# Designing a minibinder against an ImmA/IrrE family metallo-endopeptidase

The target is an ImmA/IrrE family metallo-endopeptidase from the *Bacillus cereus* group, and the sequence used may be a single domain of it. Structures and outcomes alike were computed, read from a model's own judgement of the interface; nothing was measured.

Target sequence: MCRWIDLKIQHLITKYGTADPFELACALNITIVPSYSAKIFGLFTTYKRVKMIHIYDELSEEMKRFICAHELGHAILHPEVNTPFMRENTLLSTEKIEVQANYFATKLLLSEQDFSKYQTKAQVLMTCGIPPEMQRFLK

The site centres on a target strand running through Val33, Pro34, Ser35 and Tyr36. Beside it lie the greasy side chains of Ile40, Leu43 and Met52, along with His54. At one edge sits an acidic pair, Asp57 and Glu58. The site therefore offers a strand to pair with, a hydrophobic surface to cover and negative charge to answer.

The binder is an 89-residue minibinder. It met this site with two strands and its first helix.

Starting binder sequence: GRRERERYVLFVVAVPDERGRKVFFSVVLRNSPSPEKLDELEEALEKMKKKKSRELFKEALRQLLEQVREADIFRRDEILEIVRRFLSQ

This is the structural model for those sequences.
Amino acid sequence: MCRWIDLKIQHLITKYGTADPFELACALNITIVPSYSAKIFGLFTTYKRVKMIHIYDELSEEMKRFICAHELGHAILHPEVNTPFMRENTLLSTEKIEVQANYFATKLLLSEQDFSKYQTKAQVLMTCGIPPEMQRFLK
Amino acid sequence: GRRERERYVLFVVAVPDERGRKVFFSVVLRNSPSPEKLDELEEALEKMKKKKSRELFKEALRQLLEQVREADIFRRDEILEIVRRFLSQ
């Protein structure tokens, strides 16, 4: 999909010594904020000079992790853009910046494990806590 | 100027935890002229009420009320009424 995104991910992991999106957010001075909303799962924004990733509080821990990785993708790849994660719509989005953020999140989370131990794409994604819609980014 | 493209509005509240550190919460609403956003707000506040102590919830509502008063959003007066109702419980 995007070799330049792969390089940015590798640079982050090398620089900060972790692929965990919450640890990376901390290293980048991004505050994780629980959010209460009916429709919005995640958002990256700046509030009074504090960078924040807002994550819908009712999500499963696996989904919170994916949303954090997705919004981190926006913070790294699209710092000037402020686009909310709309429930399931964003998982299936064909908009360029959302596809790139989903790709970033998927590749970052995959880098935490050796997926060569797993037989199917679906099993790899499930083991890493990645939504099955991201299967399109695996080869 | 306007930060986002009017698709949502963000309210951030900061309350101290037991150790005195600031803890942030946010309420995010679609900025729509439709009355459906009012039901979304009530749902969000009910969830916050269940998750937070009475003291933290009331403080969050006070901060939310103040921010809504100054916001340029659709149905602001109706949103104010909802927040006031929760605050009075």

In the starting model, binder strand 2 paired with the target strand through the backbones of Ser26 and Val28. Binder residues Tyr8, Val12, Phe24 and Phe25 covered hydrophobic surface, while helix 1 laid Ala44 and Met48 on target Tyr36 and pointed Lys51 at the acidic pair. This was the first current lead.

## 1. Met48Trp

This mutation sat on binder helix 1, where Met48 rested against target Tyr36. Tryptophan kept the position hydrophobic but made it aromatic and much larger.

In the Met48Trp variant, the predicted bond with the target was far weaker than in the current lead, which stayed unchanged. The model gave no trustworthy placement of the new side chain, so its contacts could not be read. The likely problem was size: the helix may have had no room for so large a ring above Tyr36.

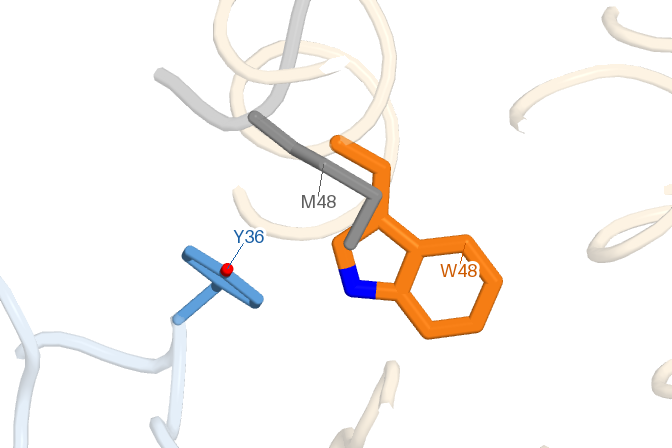
Close-up of Met48Trp, with the old methionine in gray, the new tryptophan in orange and target Tyr36 in blue. The close-ups each come from a single predicted structure, whose polar contacts are dashed; only those that persist from model to model count as bonds in the text.

## 2. Met48Arg

The same helix position was changed again, this time to a long, positively charged side chain. In the lead, Met48 still made its hydrophobic contact with target Tyr36.

Per the model, binding after Met48Arg moved sharply downward relative to the current lead, and the mutation was not kept. Again the predicted pose was too uncertain to read contacts from. Arginine is about as long as methionine but carries a charge, which probably suited this greasy contact poorly.

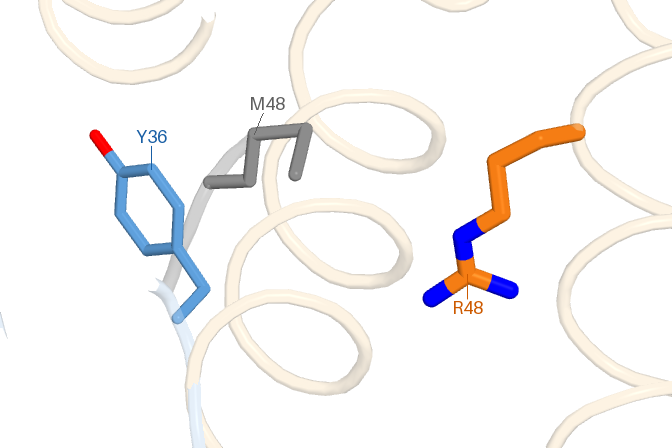
Close-up of Met48Arg, laid onto the earlier design's pose, with target Tyr36.

## 3. Val12Leu

Val12, on binder strand 1, packed against target Tyr47 and Met52. Leucine is also hydrophobic, only slightly larger.

The Val12Leu variant looked like neither a better nor a worse binder than the current lead in this prediction, so the lead stood. Leu12 still touched target Met52 but no longer Tyr47, and the neighbouring binder Phe24 lost its own contact with Met52. Swapping one aliphatic side chain for another probably kept enough hydrophobic character to offset those small losses.

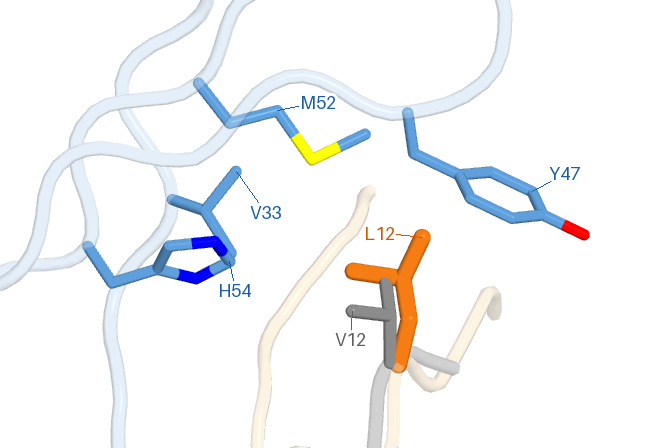
Close-up of Val12Leu, with target residues Val33, Tyr47, Met52 and His54.

## 4. Glu70Arg

Glu70 lay on binder helix 2 and had no steady contact with the target. The mutation reversed its charge from negative to positive.

Under the Glu70Arg variant, interaction with the target was predicted to be essentially unaffected, and the lead was retained. Arg70 made no steady contact either. Elsewhere, binder Tyr8 lost its packing on target Leu43, without visible cost. A position this detached from the target probably has little direct influence on binding.

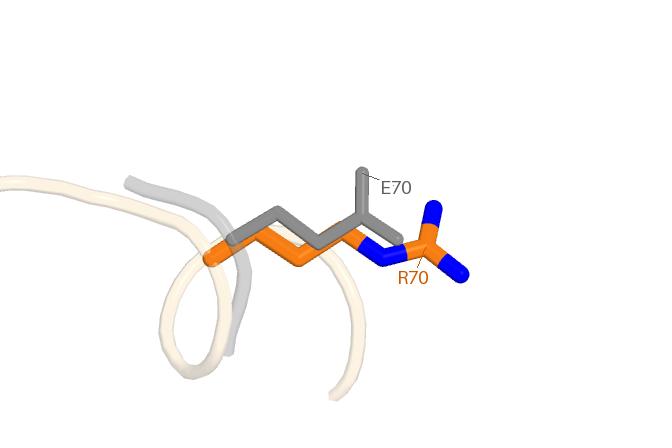
Close-up of Glu70Arg, where no target residue is close enough to be drawn.

## 5. Ser26Thr

Ser26 sat in the middle of binder strand 2. Its backbone paired with the backbones of target Pro34 and Tyr36, and the residue also hydrogen-bonded to target Ser35 and His54. Threonine keeps the hydroxyl and adds a methyl group.

On this prediction, Ser26Thr would make binding much weaker, so the lead remained as it was. The model could not place the variant with confidence, leaving no reliable contacts to compare. Since the hydroxyl was still there, the added bulk is the likelier culprit.

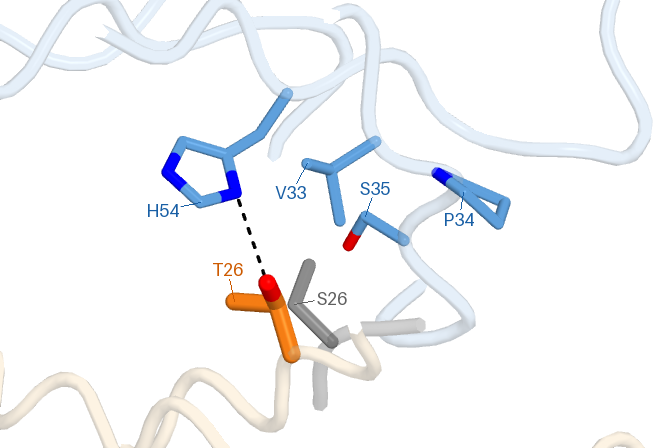
Close-up of Ser26Thr, with target residues Val33, Pro34, Ser35 and His54.

## 6. Ala44Ile

Ala44, on binder helix 1, packed its small methyl group against target Tyr36. Isoleucine offered more hydrophobic surface at the cost of a larger, branched side chain.

In the Ala44Ile variant, the modelled bond with the target was far weaker than in the current lead, and the mutation was dropped. No dependable pose emerged. Polarity had not changed, so crowding between the helix and the target is the simplest inference.

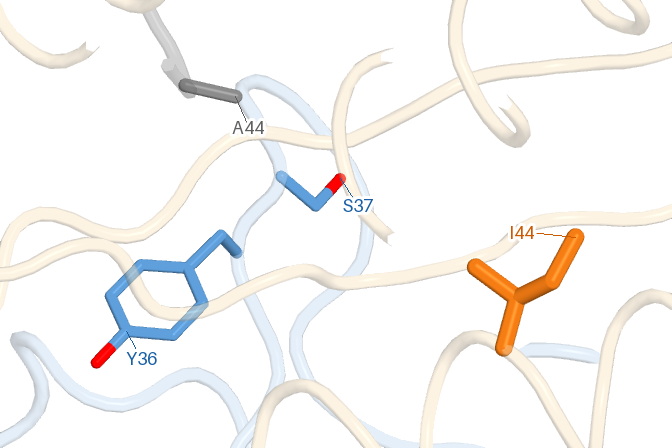
Close-up of Ala44Ile, laid onto the earlier design's pose, with target residues Tyr36 and Ser37.

## 7. Met48Gln

This design returned to helix 1, where the lead's Met48 covered target Tyr36. Glutamine is similar in length to methionine, and is polar but uncharged.

Per the model, binding after Met48Gln moved steeply downward relative to the current lead, which was left in place. The prediction again failed to settle on a believable arrangement. With length nearly matched and no charge involved, the loss of hydrophobic character is the probable reason.

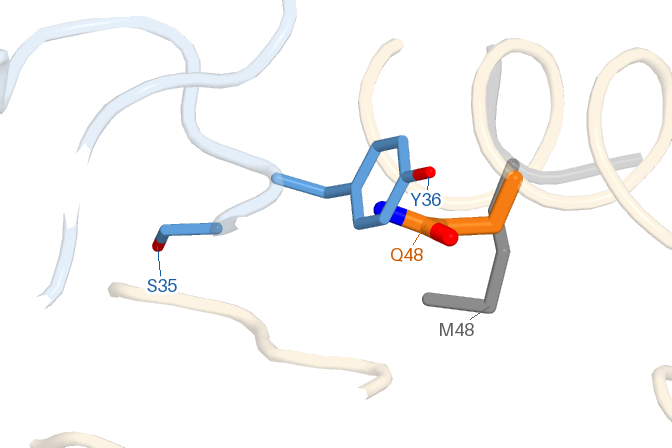
Close-up of Met48Gln, laid onto the earlier design's pose, with target residues Ser35 and Tyr36.

## 8. Lys52Glu

Lys52 lay in the loop after helix 1 and only grazed target Tyr36. The mutation replaced its positive charge with a negative one.

The Lys52Glu variant looked like a worse binder than the current lead in the model, so it was not carried forward. Glu52 did gain a hydrogen bond to target Tyr36. Meanwhile, binder Lys51 lost its salt bridge with target Glu58, and Tyr8 moved its packing from target Leu43 to Met86. A negative charge close to the target's acidic pair was probably unwelcome.

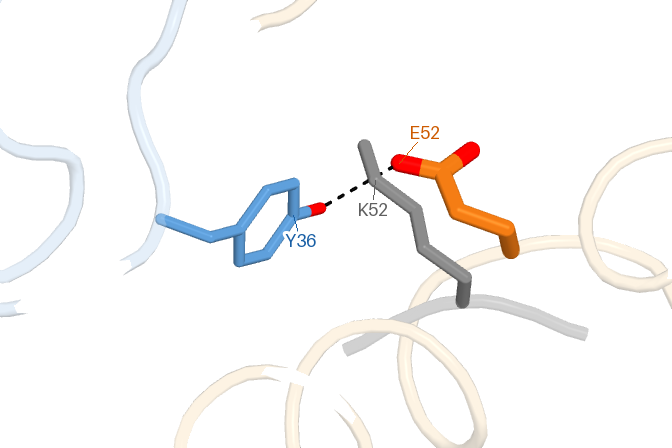
Close-up of Lys52Glu, with target Tyr36.

## 9. Val27Gly

Val27 sat on binder strand 2, between the pairing residues Ser26 and Val28, and had only a marginal contact with target Tyr36. Glycine removed the side chain altogether.

Under the Val27Gly variant, interaction with the target was predicted to be strongly disfavoured, and the lead held. Gly27 made only slight contact with target Ser35, and the neighbouring Val28 lost its backbone pairing with target Tyr36. Binder Leu10 gained packing on target Thr45, and Glu40 exchanged packing on Ala38 for a salt bridge with Lys39. Glycine's flexibility may have loosened the strand, outweighing those gains.

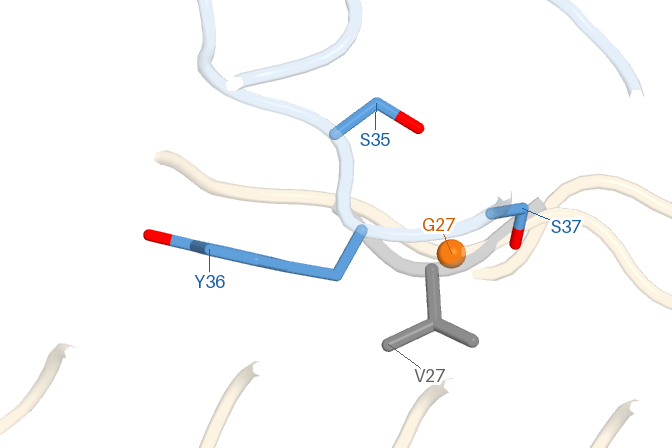
Close-up of Val27Gly, with target residues Ser35, Tyr36 and Ser37.

## 10. Phe24Leu

Phe24, on binder strand 2, laid its ring against target Val33 and Met52. Leucine is hydrophobic too, but smaller and not aromatic.

On this prediction, Phe24Leu would make binding much weaker, and the lead kept its phenylalanine. The variant's pose was too doubtful for its contacts to be interpreted. Leucine probably covered too little of the surface that the aromatic ring had filled.

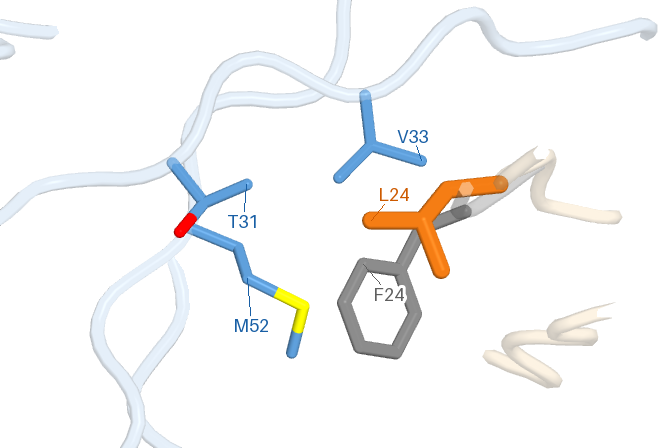
Close-up of Phe24Leu, with target residues Thr31, Val33 and Met52.

## 11. Lys52Gln

Here the loop residue that grazed target Tyr36 was changed to a neutral, polar side chain, removing the positive charge without adding a negative one.

In the Lys52Gln variant, the predicted bond with the target was about as strong as in the current lead, which was kept. Gln52 gained a hydrogen bond to target Tyr36. Binder Tyr8 lost Leu43 and Lys51 lost its salt bridge with Glu58, just as with glutamate at this position. Because those changes were shared, the negative charge itself probably explains why glutamate fared worse.

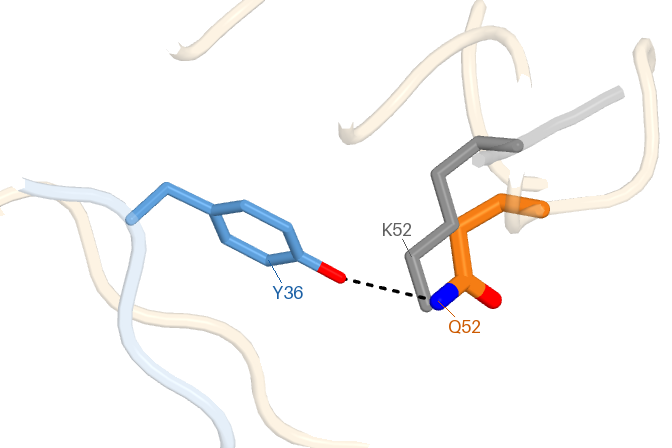
Close-up of Lys52Gln, with target Tyr36.

## 12. Tyr8Gln

Tyr8, on binder strand 1, packed on target Leu43 and Pro84 and hydrogen-bonded to target Asn82. Glutamine kept a polar group but gave up the aromatic ring.

Per the model, binding after Tyr8Gln moved far downward relative to the current lead, and the mutation was set aside. Gln8 kept its packing on Pro84 but lost both Leu43 and the hydrogen bond to Asn82. The missing aromatic surface is the likely reason, since a polar group alone did not make up for it.

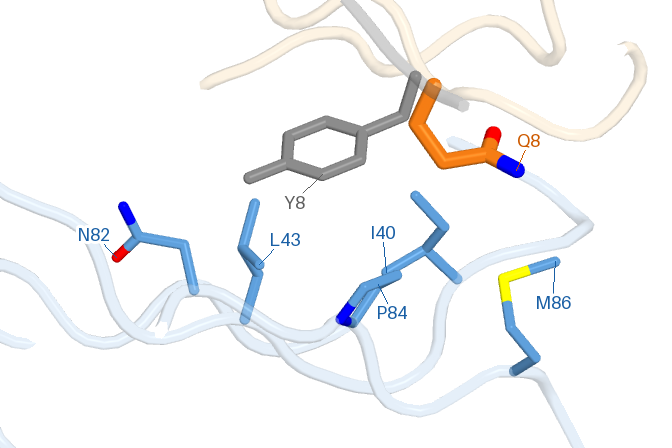
Close-up of Tyr8Gln, with target residues Ile40, Leu43, Asn82, Pro84 and Met86.

## 13. Lys51Gln

Lys51, near the end of binder helix 1, formed salt bridges with target Asp57 and Glu58. Glutamine could still hydrogen-bond but carried no charge.

The Lys51Gln variant looked like a worse binder than the current lead by the model's estimate, and the lysine stayed. Gln51 turned to target Tyr36, packing on it and hydrogen-bonding to it. Tyr8 swapped Leu43 and Pro84 for Lys39 and Met86, while Val28 gained packing on Ser37. The new contacts apparently did not repay the loss of a positive charge facing two acids.

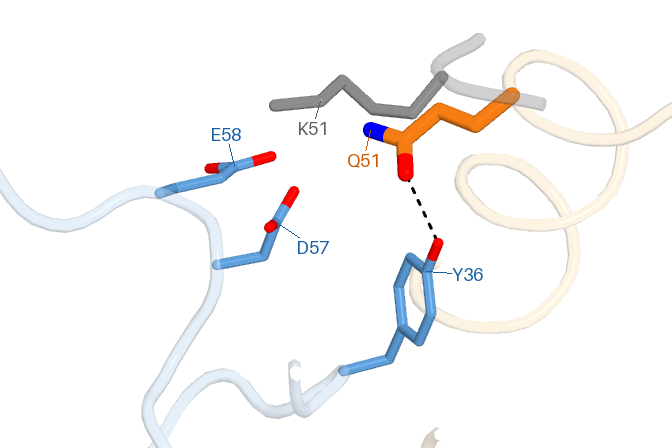
Close-up of Lys51Gln, with target residues Tyr36, Asp57 and Glu58.

## 14. Ser26Gly

This design revisited the centre of strand 2, where Ser26 combined backbone pairing to target Pro34 and Tyr36 with hydrogen bonds to Ser35 and His54. Glycine removed the hydroxyl and left no side chain.

Under the Ser26Gly variant, interaction with the target was predicted to be strongly disfavoured, so serine was retained. The model offered no reliable pose. Losing the hydroxyl, and with it some hydrogen bonding, is a plausible cause.

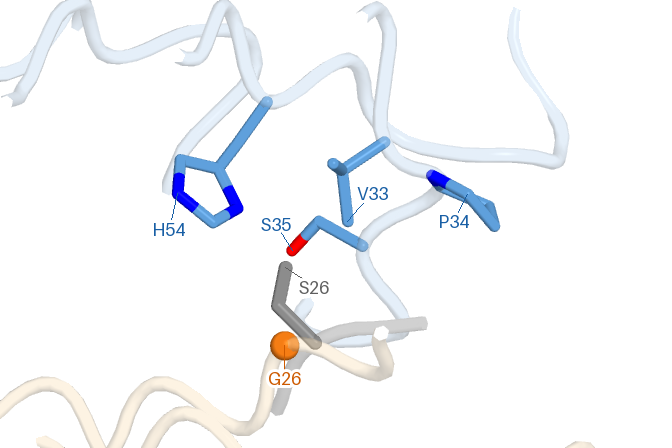
Close-up of Ser26Gly, with target residues Val33, Pro34, Ser35 and His54.

## 15. Val28Ile

Val28, on binder strand 2, used its backbone to bond with target Tyr36 and Ser37, while its side chain packed on target Ile40. Isoleucine has the same branched shape with one more carbon.

On this prediction, Val28Ile would make binding much stronger, and it became the current lead. Ile28 kept all the earlier contacts and added packing on target Leu43 and His54. Binder Ala44 also gained contact with Ser37. The extra hydrophobic reach probably filled the pocket better without disturbing the strand pairing.

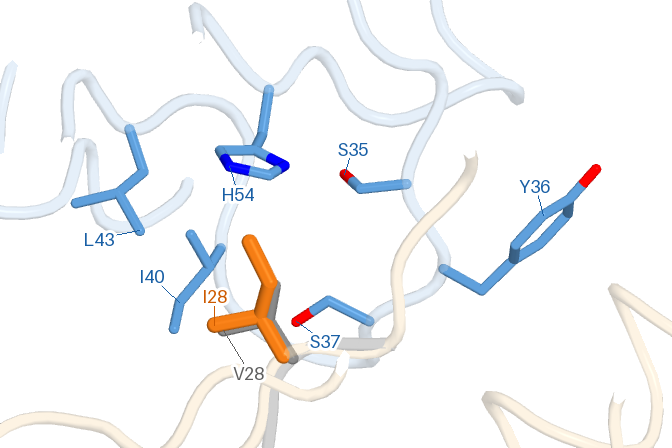
Close-up of Val28Ile, with target residues Ser35, Tyr36, Ser37, Ile40, Leu43 and His54.

## 16. Ser53Asp

Starting from the lead with Ile28, this mutation placed a negative charge in the loop after helix 1. Ser53 had no steady contact with the target.

In the Ser53Asp variant, the predicted bond with the target was stronger than in the current lead, so the mutation was carried forward. Asp53 did not touch the target steadily either. Nearby, the backbone of binder Leu41 gained a hydrogen bond to target Ser37, while Ala44 lost its packing on Tyr36. These contacts do not clearly explain the gain.

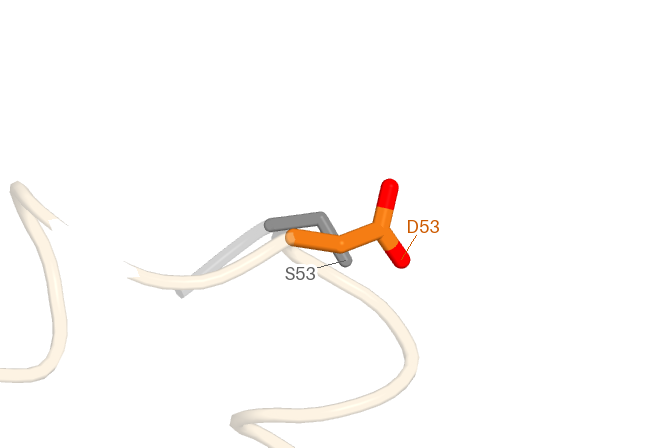
Close-up of Ser53Asp, with the old binder laid onto the new pose and no target residue close enough to be drawn.

## The final design

The overall best was the last lead, carrying Val28Ile and Ser53Asp. Its binding was predicted to be far stronger than that of the starting design. In its model, Ile28 packed on target Ala38, Ile40 and Phe85, and Tyr8 packed on Ala38, Ile40, Phe85 and Arg87.

Final binder sequence: GRRERERYVLFVVAVPDERGRKVFFSVILRNSPSPEKLDELEEALEKMKKKKDRELFKEALRQLLEQVREADIFRRDEILEIVRRFLSQ

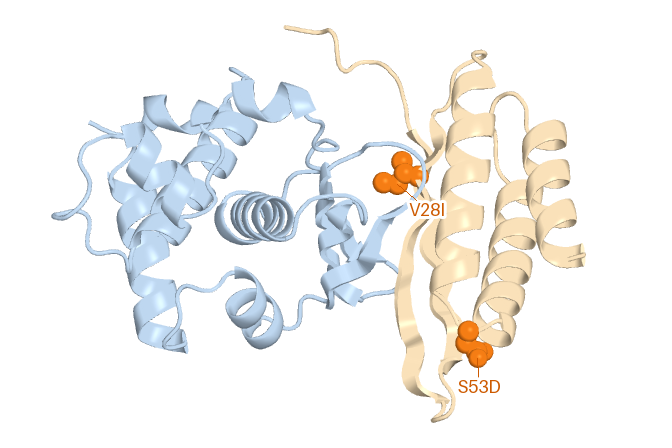
The whole final complex, with the target in pale blue, the binder in pale orange and the side chains that differ from the start as orange spheres.

## What this target wants from a binder

The predictions favor a binder strand that pairs with the target strand around Pro34 and Tyr36. At its centre, position 26 favors serine: both adding a methyl group and removing the hydroxyl were predicted to be very costly. Position 27 needs a side chain even though it barely meets the target, and glycine there is best avoided.

Around that strand, the site rewards well-fitted hydrophobic side chains. Position 28 favors isoleucine over valine, position 24 favors phenylalanine over leucine, and position 8 favors tyrosine over glutamine. Position 12 is more forgiving, with valine and leucine predicted to be equivalent.

Helix 1 sits close to target Tyr36 and leaves little latitude. Position 44 favors alanine over the bulkier isoleucine. Position 48 favors methionine, as large aromatic, charged and neutral polar replacements all fared far worse.

Near target Asp57 and Glu58, a positive charge at position 51 is favored. Position 52 tolerates lysine or glutamine, but glutamate is better avoided. That caution does not extend to position 53, where aspartate was predicted to help for reasons the contacts leave open. It was tried only alongside Ile28, so its value in other backgrounds is unknown.